# Fitting a helical minibinder to the strands and loops of GldC

This site on GldC, a gliding motility protein from Bacteroidota, posed a problem of mixed chemistry. Its strands offered nonpolar side chains and backbone hydrogen-bonding groups, while its loops put lysines and an aspartate beside more nonpolar surface. A binder had to cover the greasy parts without stranding polar groups away from water.

Target sequence: MAEDISEIRINVTLDSDKIPSKITWSASDKGPDSKSEAKAILLSLFDVEQKDTLKIDLWTKEMQVNEMDRFFYNTLRALADTYVRATGNEKLAGAMQQFAAYFGEQSEVLKKETKS

Starting 93-residue minibinder: NVSPEEKRRQQRILRAYSRYVRRGAARVDAAARRVDSADLVVAELLLASVRNHLYSMRKAHERGDAQSFRGHARGFRSAARDFEKIIRIVEAQ

Folding the sequences together gives this model.
């Protein structure tokens, strides 16, 4: 049996007010120069000891509302996809996709970008 | 735009939530003098998330955006609930 360990490292820099100012992440299989920056992270862990979900959600002051809307829209769609793959529950995942479409319309993410 | 009454209500909420954050920070500081654990790091990051929401509430208040204010108040309470769970675990260590 082969041991295969993969690492994802997420670094959160806090400013003097303890508010996130920079978020970087890397994966162990990409080498030392593969760090990437993010303006937001939504981290969900189903904790073994607590038997429930721990959410650590952070964003930098640079994160714009339209970027947050796009981030959430794409996340909602991805969650629905993951849910059907994990459970087979097509009816509930379909309802999740319907809400994601509603979110995209109401938040205006689905509108074409306006040229300046 | 928000009414003067809503502005005063928002100010009272901001003062209460600011007080909560100060108390939370003191709990983290006290625990940090006692333990060195991964749970403490998680508590610190959850408090940072609480501060994310409070900052956004202040900005929404300044610009008169009641919908954004209410949304971040909900986020504040959610992150605070998780902070309470983790900081109590740390305090029991």
């Amino acid at each position: 049996m082969a041991e295969d360990i993969s690492e994802i490292r997420i670094n959160v820099t806090l400013d003097s007010d303890k508010i996130p100012s920079k978020i970087t992440w890397s994966a162990s299989d990409k080498g030392p120069d593969s760090k990437s920056e993010a303006k937001a992270i939504l981290l969900s862990l189903f904790d073994v000891e607590q038997k429930d979900t721990l959410k650590i959600d952070l964003w930098t002051k640079e994160m714009q509302v339209n970027e947050m809307d796009r981030f959430f829209y794409n996340t909602l769609r991805a969650l629905a996809d993951t849910y059907v793959r994990a459970t087979g529950n097509e009816k509930l995942a379909g309802a999740m996709q319907q809400f994601a479409a509603y979110f995209g319309e109401q938040s205006e993410v689905l509108k074409k970008e306006t040229k300046s | 735009n928000v009414s003067p009454e809503e502005k005063r209500r928002q100010q009272r909420i901001l003062r209460a939530y600011s007080r909560y954050v100060r108390r939370g920070a003191a709990r983290v500081d006290a625990a940090a003098r006692r333990v060195d654990s991964a749970d403490l790091v998680v508590a610190e990051l959850l408090l940072a998330s609480v501060r994310n929401h409070l900052y956004s509430m202040r900005k929404a208040h300044e610009r008169g955006d009641a919908q954004s204010f209410r949304g971040h108040a909900r986020g504040f309470r959610s992150a605070a609930r998780d902070f309470e769970k983790i900081i109590r675990i740390v305090e029991a260590q």

All structures were generated by a model, and the binding effects were predicted from them, not measured. Each candidate was built on the baseline, the best design up to that point, and compared with it. Substitutions always refer to the binder.

## Helix 2 and the target's K18 loop

The first candidate was L46->W + R51->Q. L46 had rested on target L54, and R51 on target K18. Much weaker binding was computed, and the model could not place the binder reliably. Tryptophan may have been too bulky against the strand, but the two effects could not be separated.

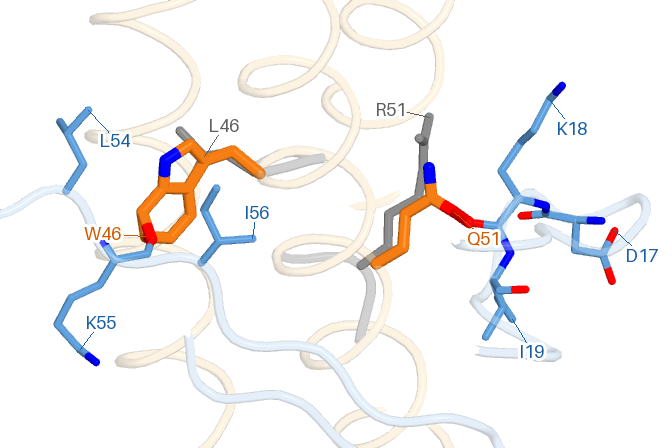
L46->W + R51->Q near target K18 and L54, with old side chains in gray, new ones in orange and target residues in blue. Each close-up shows one of several predicted models, with close polar atoms joined by dashes; the description keeps to bonds found in a majority of the models.

R51->A, on its own, shortened the side chain lying against target K18. It was expected to raise affinity, and it became the baseline. A51 touched both K18 and I19 of the target, while binder A25 gained contact with target K18 and binder A48 with target L14. Removing a long, positive side chain beside a lysine probably eased crowding and repulsion, letting the helices settle closer.

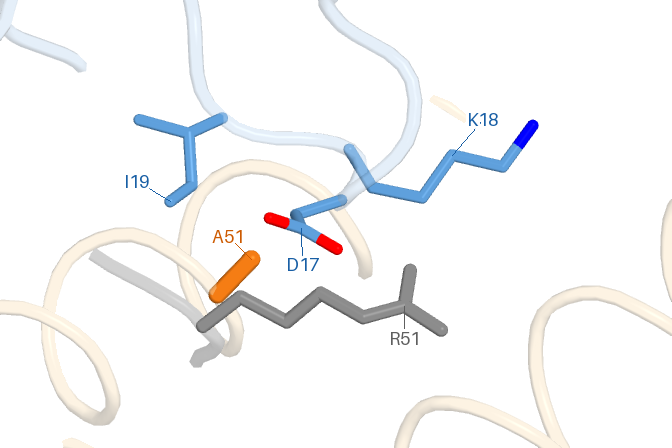
R51->A beside target D17, K18 and I19.

Next came A25->D + S49->K + A51->Y + N52->I. The alanines had lined the target's K18 loop, and S49 had hydrogen-bonded to the backbone of target D57. N52 had contacted target P20 and W59, with a hydrogen bond to the W59 backbone. This form was predicted to perform far worse than the baseline. No trustworthy complex emerged. Refilling position 51 was one plausible cause, though no single substitution could be blamed.

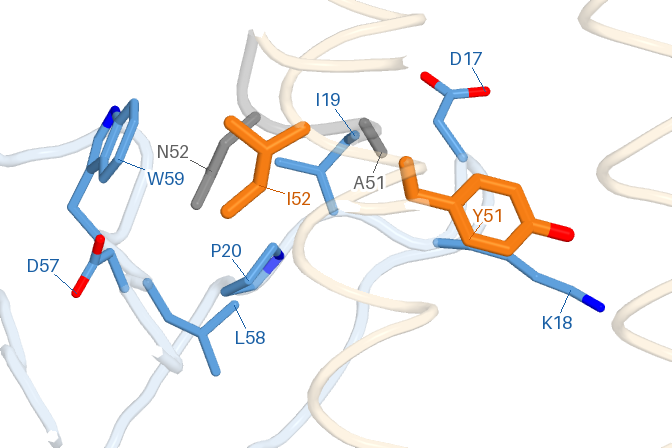
N52->I and A51->Y near target K18, I19, P20 and W59.

In D29->Q + L47->S + N52->D + Y55->F, the old D29 and L47 had only grazed target K18. N52 had held the target's W59 backbone, and Y55 had lain against target I19 and K61. The variant ranked far lower for predicted binding, and its placement was uncertain. Aspartate lacks asparagine's side-chain hydrogen-bond donor and is costly to bury, which may have contributed.

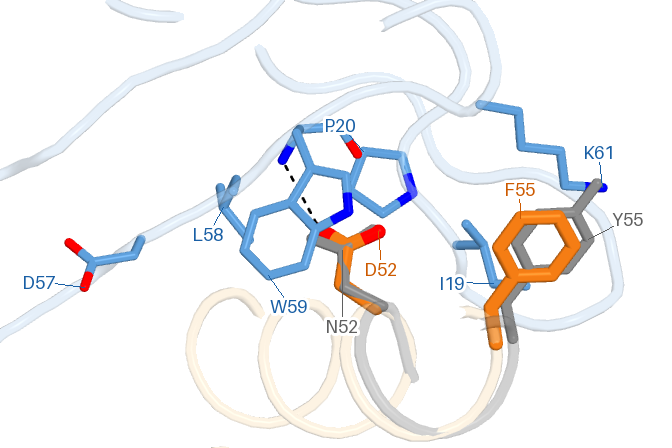
N52->D and Y55->F near target I19, P20, W59 and K61.

L47->M + Y55->H revisited the leucine at the fringe of target K18 and the tyrosine on target I19 and K61. It lost to the baseline on modelled affinity. M47 had no consistent partner, while H55 kept both of tyrosine's. A smaller, more polar ring might have covered them less well, although the methionine could also have mattered.

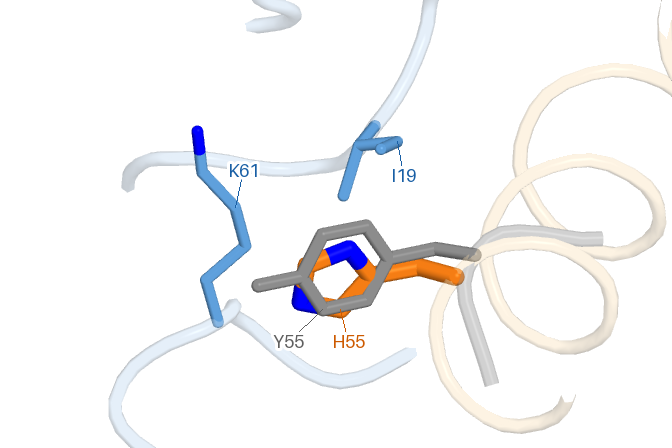
Y55->H against target I19 and K61.

## The strand surface and the flanks of K18

L45->F replaced a leucine that had sat on target V12. The computed result was weaker binding. F45 reached both V12 and I56 of the target, so extra contact was not enough. A flat, rigid ring likely fitted these branched side chains less well than leucine did.

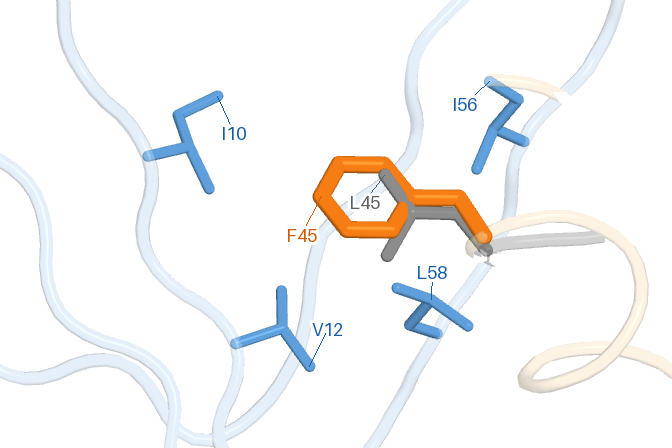
L45->F among target I10, V12, I56 and L58.

L47->F enlarged a residue that had only brushed target K18. It was expected to lower affinity. F47 leaned on K18, binder D29 formed a salt bridge with that lysine, and binder L45 reached target I56. These apparent gains did not explain the result.

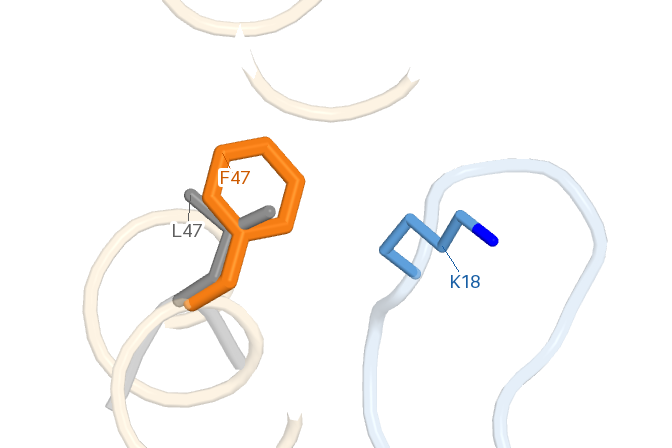
L47->F next to target K18.

A25->F changed the helix 1 alanine that lay against target K18. This form performed far worse than the baseline in the prediction. F25 touched target L14 and K18, but binder A48 lost target P20 and binder A51 lost target K18. The ring seemed to act as a wedge, making its own contacts at the expense of helix 2.

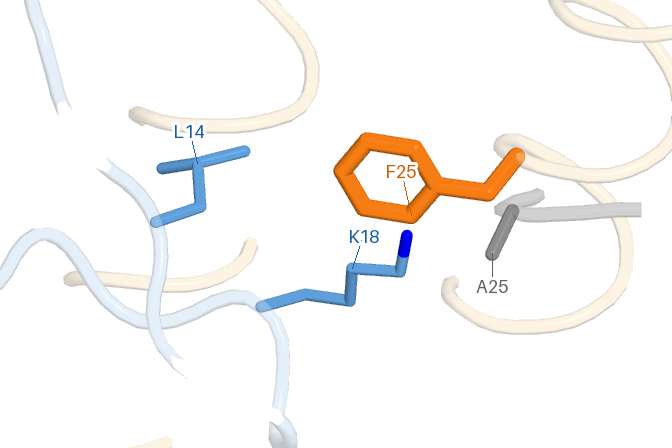
A25->F near target L14 and K18.

## Around D17, W59 and the nonpolar strands

V21->I + H53->T altered a valine in marginal contact with target D17 and a histidine resting on target W59. The variant ranked far higher for predicted binding, and both substitutions entered the baseline. I21 only skimmed target D17 and K18, and T53 had no lasting target contact.

The notable changes lay elsewhere. Binder V42 gained target L54 and I56, and binder L45 gained target I56. Meanwhile, binder L46 left target L54, and binder S49 lost its backbone hydrogen bond. Helix 2 apparently shifted into better nonpolar packing, perhaps because the histidine no longer propped it up, but neither substitution was tried alone.

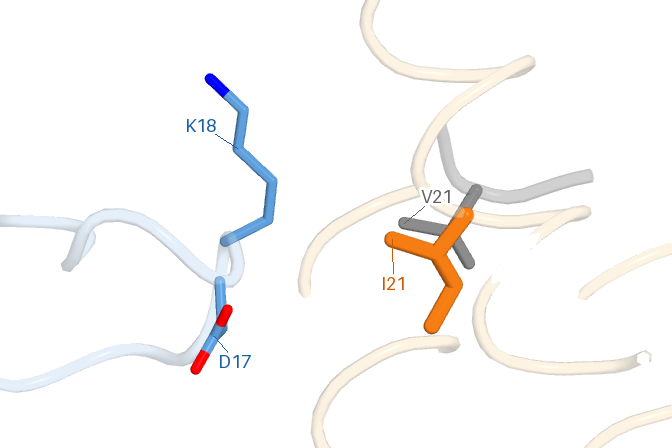
V21->I beside target D17 and K18.

The following candidate was I21->K + L45->Y + L47->P + S56->P. By then L45 spanned target V12, I56 and L58. I21 had been at the margin of target D17 and K18, binder S56 had grazed target W59, and L47 had lacked a regular partner. It lost heavily on predicted affinity, with no dependable binding arrangement. Proline cannot donate a helical backbone hydrogen bond, so two of them probably disrupted helix 2.

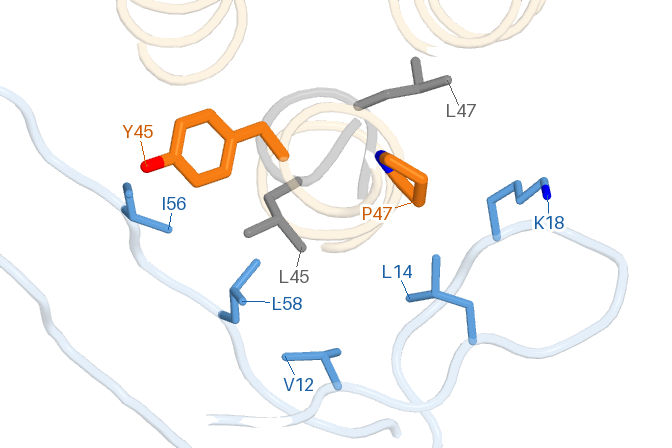
L45->Y and L47->P near target V12, L14, K18, I56 and L58.

L45->A trimmed the leucine bridging target V12, I56 and L58. Binding was computed to be much weaker. A45 retained only target I56, and binder E44 lost its contact with target L14. A methyl group was presumably too short to cover the patch.

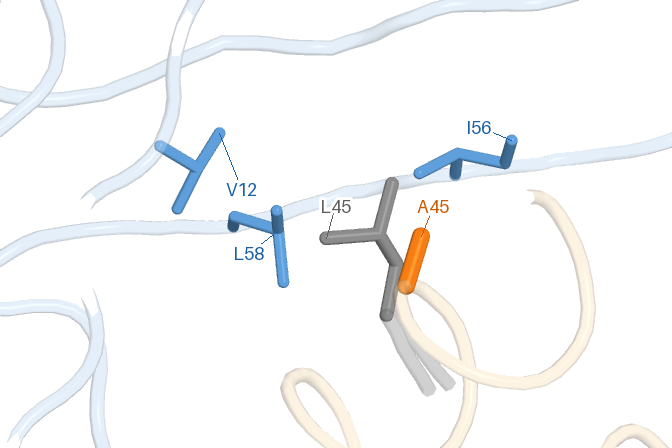
L45->A facing target V12, I56 and L58.

A25->W + N52->W replaced an alanine now only lightly touching target K18, and the asparagine on target P20 and W59. The pair was expected to lower affinity sharply. W25 met target K18, W52 met target I19, W59 and K61, and binder I86 reached target L54. However, binder E44, A48 and A51 lost target L14, P20 and K18, respectively. The last two losses echoed A25->F, suggesting that bulk at 25 was again involved.

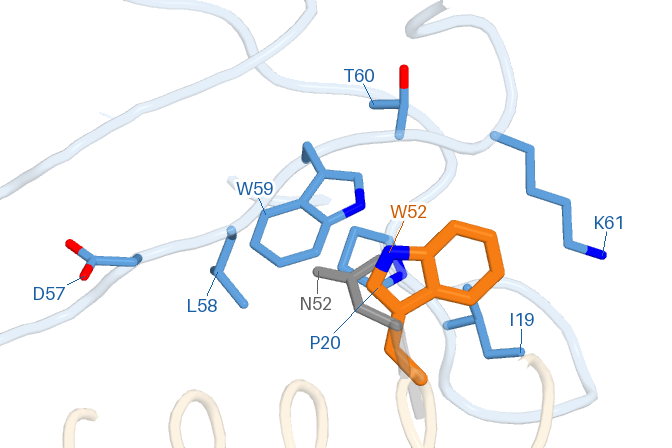
N52->W near target I19, P20, W59 and K61.

## The D57 strand and the W59–K61 edge

I21->H + A25->L + S49->R + S56->G changed four residues with only light contacts. I21 and A25 had bordered the target's K18 loop, S49 had been near target D57 and L58, and binder S56 near target W59. This form was modelled as performing far worse than the baseline and could not be positioned with confidence. Larger side chains may not have fitted at 25 and 49, and glycine tends to destabilize helices.

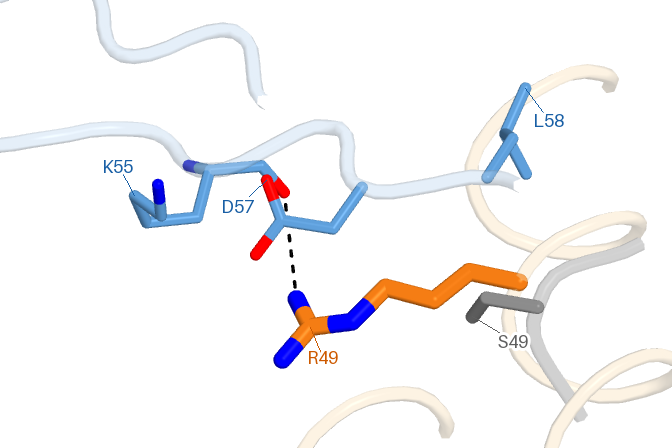
S49->R near target K55, D57 and L58.

In L45->F + L46->M + L47->I + A51->S, the old L45 had covered target V12, I56 and L58, and A51 had met target K18 and I19. L46 had grazed target K55, while L47 had no stable contact. The variant ranked far lower for computed binding.

F45 missed target L58, whereas the other three kept their contact patterns. Binder S49 regained its hydrogen bond to target D57, but binder E44 and A48 lost target L14 and P20. Phenylalanine was a reasonable suspect given its earlier showing, and the restored bond evidently did not compensate.

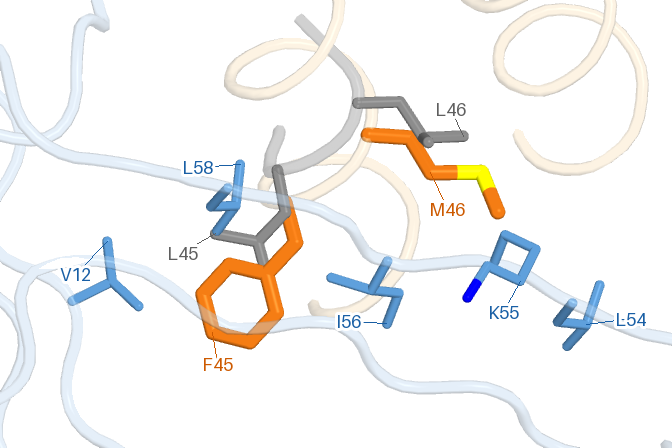
L45->F and L46->M near target V12, L54, K55, I56 and L58.

L45->Q put an amide in place of the leucine on target V12, I56 and L58. It lost to the baseline by a wide margin on predicted affinity. Q45 still touched target V12 and I56 but not L58. Binder E44 lost target L14, and binder I86 gained target L54. Glutamine had enough length, but burying its polar tip against hydrocarbon was probably costly.

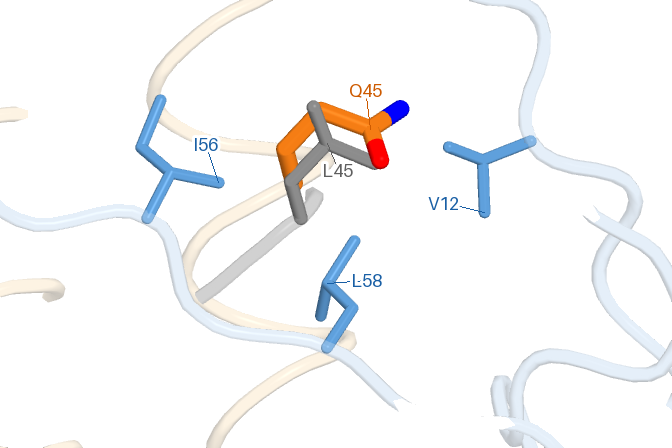
L45->Q against target V12, I56 and L58.

N52->I + Y55->W + S56->E + I86->K changed three helix 2 residues and one in helix 3. N52 had contacted target P20 and W59 and bonded to the W59 backbone, while Y55 had covered target I19 and K61. Binder S56 had skimmed target W59, and I86 had no persistent partner. Tighter binding was computed, and all four were kept.

I52 traded the hydrogen bond and P20 contact for packing against target I19, W59 and K61. W55 retained target I19 and K61, E56 hydrogen-bonded to target W59, and K86 made no consistent contact. Broader nonpolar coverage plus a new polar bond could explain the gain, though none of the four earned individual credit. N52->I had also appeared in a much poorer candidate, so its company mattered.

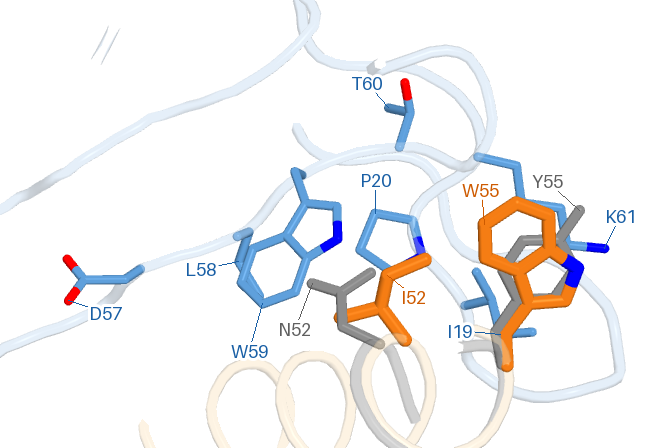
N52->I and Y55->W near target I19, P20, W59 and K61.

## What the GldC surface wanted

The best design overall carried V21->I + R51->A + N52->I + H53->T + Y55->W + S56->E + I86->K. It was predicted to bind far better than the starting design, with a confidently modelled interface.

Final sequence: NVSPEEKRRQQRILRAYSRYIRRGAARVDAAARRVDSADLVVAELLLASVAITLWEMRKAHERGDAQSFRGHARGFRSAARDFEKKIRIVEAQ

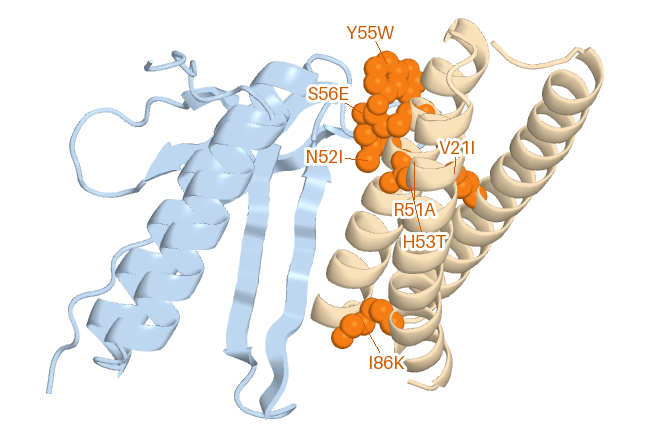
The final complex, with the target in pale blue, the binder in pale orange and the side chains changed from the start as orange spheres.

The predictions favored an interface carried mainly by helix 2. Over the target's V12, L54, I56 and L58, they favored branched aliphatic side chains, V42 and especially L45, where the smaller, polar and aromatic replacements all fared worse. Along the target's L14 to P20 stretch, they favored alanine at binder 25 and 51, with binder A48 and E44 also in contact. At target I19, W59 and K61, the preferred combination was nonpolar I52, aromatic W55 and hydrogen-bonding E56, on a binder already carrying I21 and T53.

The predictions argued against bulk at 25, arginine at 51 beside the target's lysine, and probably proline within helix 2. They also gave no reason to chase a salt bridge to target K18 or a backbone bond to target D57 at the expense of close nonpolar fit.